# Side-chain changes in an antibody Fv directed at a YugN-like protein

The site on this YugN-like family protein from Thermoactinomycetaceae posed a mixed chemical problem: nonpolar strand residues lay among lysine, arginine and proline side chains, so a binder had to accommodate both hydrocarbon and positive charge. All structures and binding effects described here were computed, not measured.

Target sequence: MRLLAKRITGIVCPRRVIDQTLTSQGFVRRRQHPPVYDIQIEDVASGTVYRLRIPTDSPHPDLGSSDETLLRLGPPSIRCNKSMKGHLRNQPIPSSVLTAANEKIAEIASYLRTPSYR

Starting Fv: VH: EVQLVQSGAEVKKPGSSVKVSCKASGYTGPYDIVHWVRQAPGQGLEWIGYIIPEYGLAKYAQKFQGRVTLTSDKSTSTAYMELSSLRSEDTAVYYCARGSITYPPMVVWGQGTTVTVSS VL: DIQMTQSPSSLSASVGDRVTITCRASEHIYNLVSWYQQKPGKVPKLLIYNDDELEEGVPSRFSGSGSGTDFTLTISSLQPEDVATYYCQHTWDPPFTFGQGTRLEIK

The prefixes H: and L: mark the binder's heavy and light chains, and unprefixed residue numbers belong to the target. Numbering runs sequentially along each chain. Each candidate was compared with the parent sequence, the best design up to that point, and its changes were carried forward only where stated.

## Candidate 1

The changes were H:Ile101 to Phe in CDR-H3 and L:Asn31 to Gln in CDR-L1. The isoleucine had rested against Val12 and Leu70, and the asparagine against Lys6, hydrogen-bonding to its backbone. With both made, binding was predicted to be better, and this became the parent sequence.

H:Phe101 covered the same nonpolar pair, while L:Gln31 kept its hold on Lys6 and also bonded to the Thr9 backbone. The longer amide may have helped, but the pose also shifted, leaving the credit uncertain.

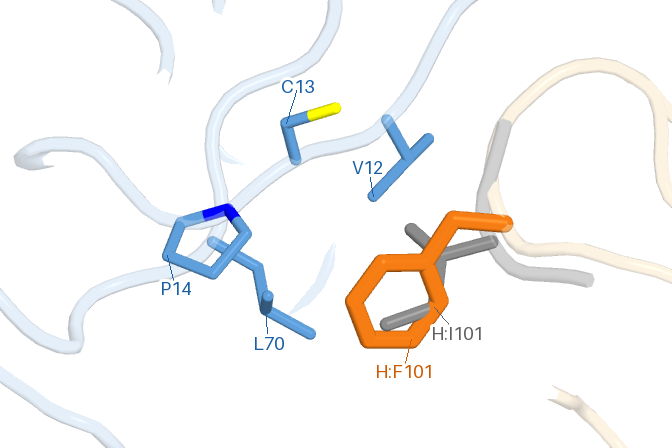
H:Ile101 to Phe near Val12, Pro14 and Leu70, with the old binder laid onto the new pose, the old side chain gray, the new one orange and target residues blue. Only one of the repeated predictions is pictured each time, with dashes for its possible hydrogen bonds; only those that persist from model to model count as bonds in the text.

## Candidate 2

This candidate combined H:Asp32 to Glu, at a CDR-H1 position grazing Tyr117, with L:Tyr30 to Arg, whose ring had lain against Thr9 and Pro75. When these were applied, modelled binding weakened greatly.

H:Glu32 made no stable contact, L:Arg30 retained only Pro75, and neighbouring L:Gln31 lost its backbone hydrogen bonds. The tyrosine may have steadied this loop, and added positive charge probably suited the basic surface poorly.

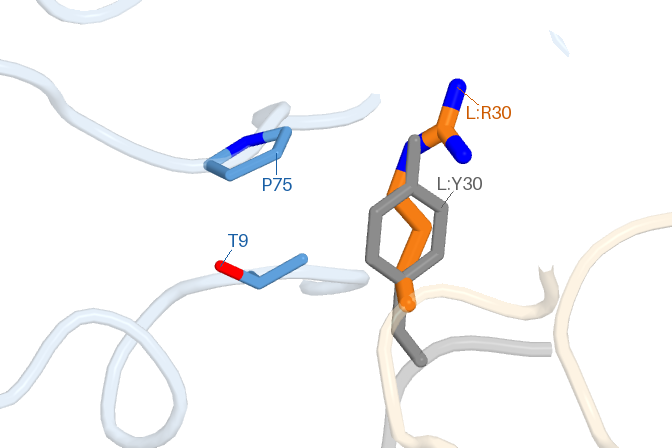
L:Tyr30 to Arg beside Thr9 and Pro75.

## Candidate 3

Within CDR-H3, the changes were H:Ser100 to Leu and H:Pro104 to Tyr. The serine had only brushed Tyr117, and the proline had no lasting contact. The computed effect on binding was favorable, and both were carried forward.

H:Leu100 settled against Tyr117, H:Tyr104 reached Ser116, and H:Thr102 gained a backbone-to-backbone hydrogen bond with Val12. Larger side chains plausibly filled vacant space, and removing proline may have let the loop adjust to the target strand.

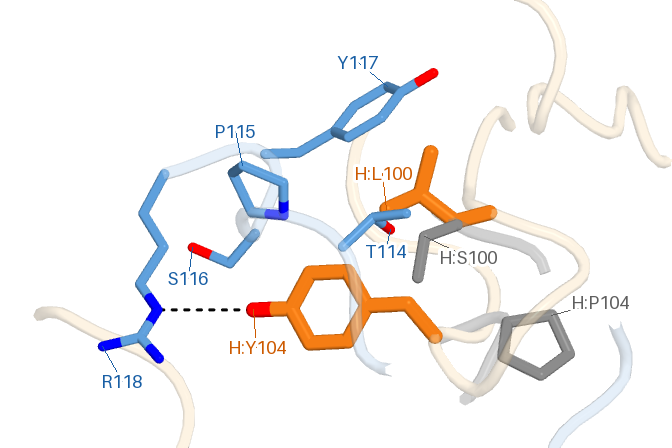
H:Ser100 to Leu and H:Pro104 to Tyr alongside Thr114, Pro115, Ser116, Tyr117 and Arg118.

## Candidate 4

H:Phe101 to Ile restored the original residue over Val12 and Leu70, while H:Thr102 to Ile altered the residue bonded to the Val12 backbone. Following these changes, the target was expected to be bound about as well as by the parent sequence, which was retained.

H:Ile101 covered the same patch, and H:Ile102 kept the backbone bond while meeting Ile11 and Arg113. The patch apparently accepted either an aromatic or a branched hydrophobe.

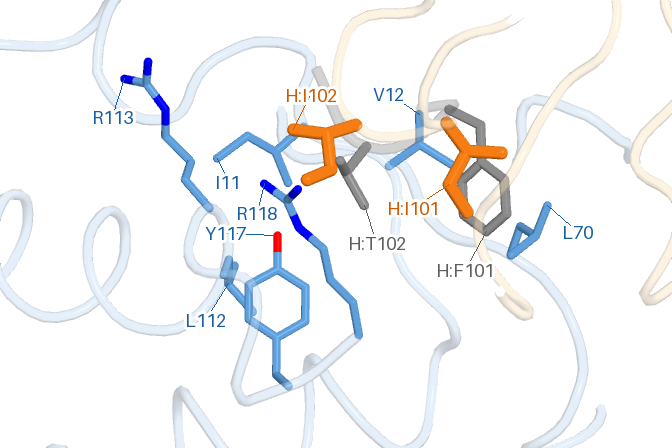
H:Phe101 to Ile and H:Thr102 to Ile near Ile11, Val12, Leu70 and Arg113.

## Candidate 5

H:Tyr31 to Ile replaced a CDR-H1 ring touching Pro14 and Thr114, and H:Arg98 to Asn replaced a CDR-H3 side chain lying against Tyr117. The variant was predicted to be less able to bind.

Neither replacement held a steady contact, probably for lack of reach. New contacts from H:Tyr103 and H:Tyr104 evidently did not compensate.

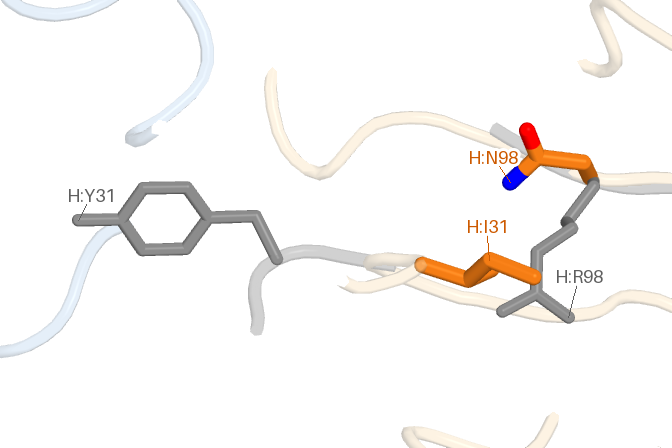
H:Tyr31 to Ile and H:Arg98 to Asn, with the old binder laid onto the new pose and no target residues drawn.

## Candidate 6

H:Tyr103 to Leu was paired with H:Pro105 to Val in CDR-H3. The tyrosine had touched Arg113 and hydrogen-bonded to the Thr114 backbone, whereas the proline had no persistent partner. Predicted affinity increased, and this became the parent sequence.

H:Leu103 lay against Ile11, while H:Val105 still lacked a partner. H:Tyr104 now met Val12, and L:Leu32 met Gly10. Together the changes may have seated the binder more closely along this nonpolar strand.

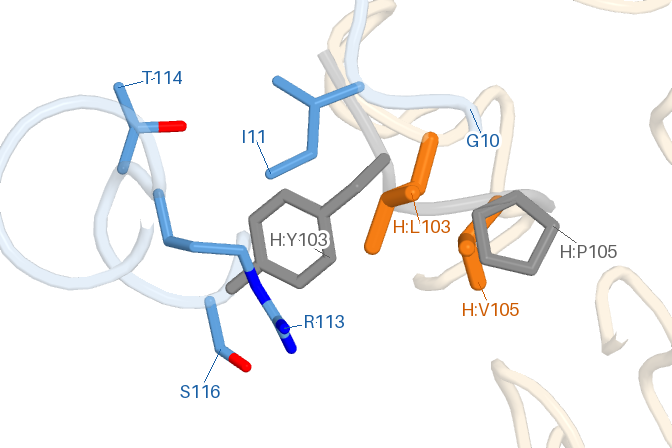
H:Tyr103 to Leu and H:Pro105 to Val near Gly10, Ile11, Arg113 and Thr114.

## Candidate 7

The changes were H:Val108 to Lys, at a CDR-H3 residue touching Tyr117, and L:Glu56 to Phe, at a CDR-L2 residue skimming Arg118. With both made, binding was predicted to be comparable, and neither was kept.

Neither new side chain engaged the target consistently, suggesting that the original contacts were peripheral.

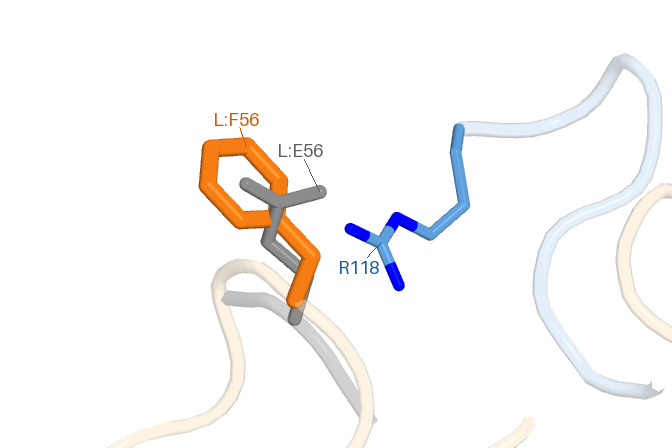
L:Glu56 to Phe near Arg118.

## Candidate 8

H:Tyr104 to Thr accompanied L:Trp92 to Asp in CDR-L3. The tyrosine had covered Val12, and the tryptophan had lain along Arg72, hydrogen-bonding to it through the backbone. When these were applied, predicted binding weakened sharply.

No reliable pose emerged, so new contacts could not be assigned. Losing both broad aromatic surfaces was a plausible cause, despite placing an acid where it might have met arginine.

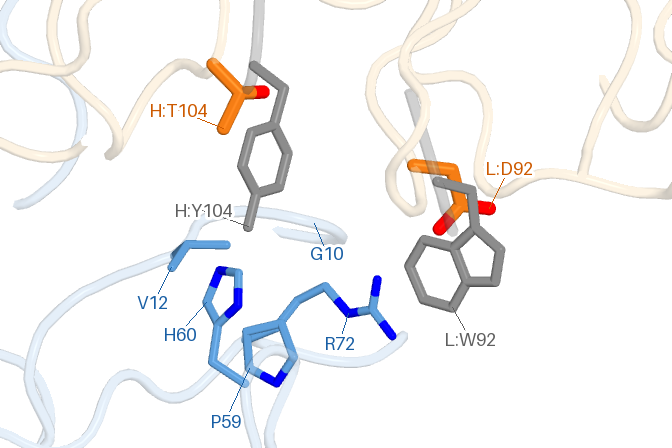
H:Tyr104 to Thr and L:Trp92 to Asp with Gly10, Val12, His60 and Arg72.

## Candidate 9

H:Arg98 to Ser removed a side chain that touched and hydrogen-bonded to Tyr117, and L:Asp51 to Trp removed a CDR-L2 salt bridge to Lys6. The computed effect on binding was strongly unfavorable.

The complex could not be modelled with confidence. Serine probably fell short of Tyr117, as asparagine had, and tryptophan may have crowded Lys6.

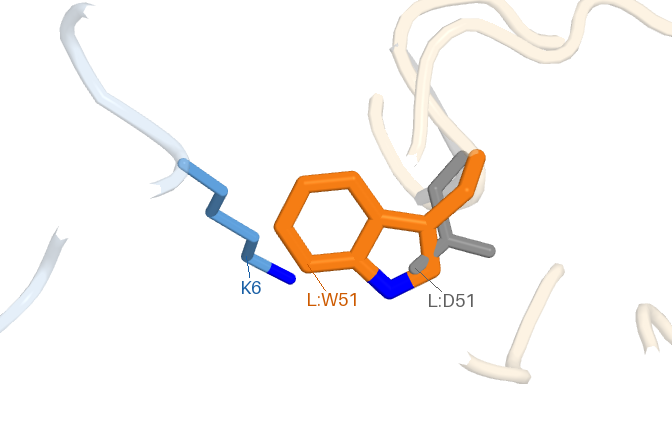
L:Asp51 to Trp near Lys6, with the variant laid onto the earlier design's pose.

## Candidate 10

Within CDR-L2, L:Asp51 to Asn neutralized a salt-bridge partner of Lys6, and L:Glu56 to Asp shortened the acid skimming Arg118. Following these changes, the target was expected to be bound about as well as before, and the parent sequence stood.

L:Asn51 had no stable contact, and L:Asp56 only grazed Ser116. The bridge thus seemed dispensable, perhaps because L:Asp52 also paired with Lys6. This suggested that lost charge alone did not explain candidate 9.

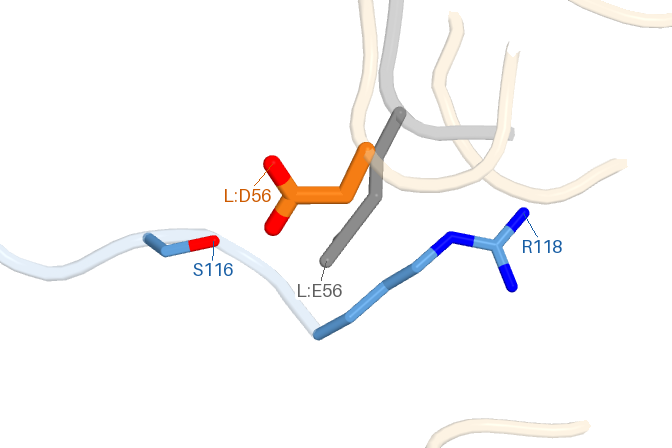
L:Glu56 to Asp near Ser116 and Arg118.

## Candidate 11

H:Phe101 to Ser and H:Leu103 to Glu put polar groups where the parent sequence had covered Val12, Leu70 and Ile11. The variant was predicted to be far less able to bind.

H:Ser101 scarcely reached Val12, and H:Tyr31 lost Pro14. H:Glu103 left Ile11 to form salt bridges with Arg113 and Arg118, which apparently could not replace the lost hydrophobic burial.

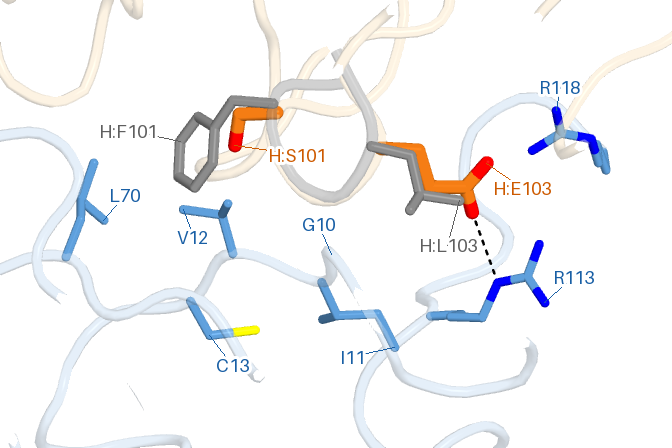
H:Phe101 to Ser and H:Leu103 to Glu near Ile11, Val12, Leu70, Arg113 and Arg118.

## Candidate 12

The changes were H:Tyr104 to Ile, over Val12, and L:Leu32 to Ile, at the CDR-L1 residue against Gly10. Predicted affinity decreased steeply.

H:Ile104 only brushed Val12, L:Ile32 only brushed Thr9 and Gly10, and H:Leu103 moved from Ile11 to Arg113. Shape seemed to matter as well as hydrophobicity, since isoleucine branches near the backbone and reproduced neither fit.

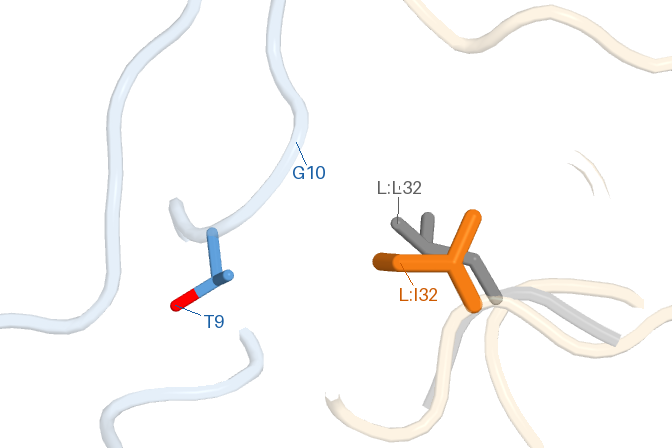
L:Leu32 to Ile beside Thr9 and Gly10.

## Candidate 13

H:Leu57 to Pro altered a CDR-H2 residue touching His60 and Leu63, while L:Leu32 to Phe enlarged the residue against Gly10. With both made, binding was predicted to be much poorer.

H:Pro57 lost both partners, whereas L:Phe32 contacted Thr9 and Gly10. The loss at His60 and Leu63, possibly with loop distortion by proline, was the more visible explanation, although the phenylalanine could also have contributed.

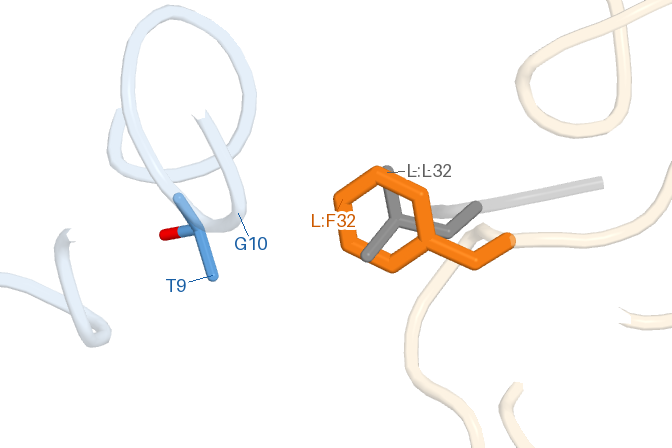
L:Leu32 to Phe beside Thr9 and Gly10.

## Candidate 14

H:Gly99 to Ala added a methyl group in CDR-H3 at the edge of Tyr117, and L:Gln31 to Lys replaced the amide bonded to the Lys6 and Thr9 backbones. When these were applied, modelled binding weakened greatly.

The pose was too uncertain to interpret. Lysine may have been repelled by Lys6, or the heavy-chain loop may have needed glycine's conformational freedom.

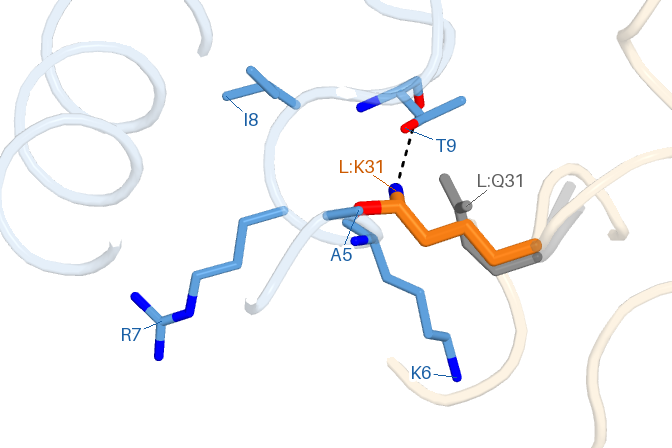
L:Gln31 to Lys near Lys6, Arg7, Ile8 and Thr9.

## Candidate 15

H:Tyr27 to Met replaced a CDR-H1 ring in marginal contact with Tyr117, and H:Thr102 to Leu altered the residue bonded to the Val12 backbone. The computed effect on binding was neutral, and neither was kept.

H:Met27 had no lasting contact, while H:Leu102 preserved the backbone bond and touched Pro115. As in candidate 4, the main chain seemed to matter more here than the side chain.

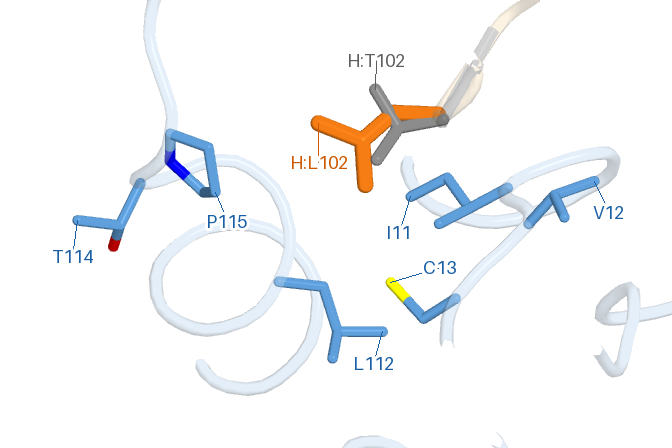
H:Thr102 to Leu near Ile11, Val12, Thr114 and Pro115.

## The resulting design

Candidate 6 was the best overall, with a confidently modelled interface and far better predicted binding than the starting Fv. It carried H:Leu100, H:Phe101, H:Leu103, H:Tyr104, H:Val105 and L:Gln31.

Final Fv: VH: EVQLVQSGAEVKKPGSSVKVSCKASGYTGPYDIVHWVRQAPGQGLEWIGYIIPEYGLAKYAQKFQGRVTLTSDKSTSTAYMELSSLRSEDTAVYYCARGLFTLYVMVVWGQGTTVTVSS VL: DIQMTQSPSSLSASVGDRVTITCRASEHIYQLVSWYQQKPGKVPKLLIYNDDELEEGVPSRFSGSGSGTDFTLTISSLQPEDVATYYCQHTWDPPFTFGQGTRLEIK

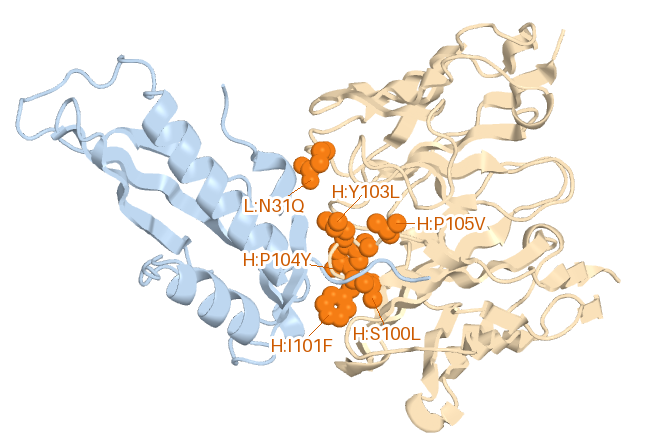
The final complex, with the target pale blue, the binder pale orange and side chains differing from the start as orange spheres.

## What the predictions favored

Because changes came in pairs, individual preferences remained inferences. The predictions favored nonpolar coverage of Gly10, Ile11, Val12 and Leu70: Phe or Ile at H:101, Leu at H:103 and L:32, and Tyr at H:104, with the H:102 backbone bonded to Val12. Around this core, they favored H:Arg98 and H:Leu100 at Tyr117, H:Tyr31 at Pro14, H:Leu57 at His60 and Leu63, L:Tyr30 at Thr9 and Pro75, and L:Trp92 along Arg72. A neutral amide at L:31 suited the Lys6 and Thr9 backbones.

Light-chain acids paired with Lys6, Arg72, Arg113 and Arg118, although the charge at L:51 appeared expendable. The predictions argued against trading hydrophobic coverage for salt bridges, shortening the contacting aromatics or H:Arg98, and adding positive charge to CDR-L1. They also counselled caution with bulk at L:51, proline at H:57 and replacement of H:Gly99.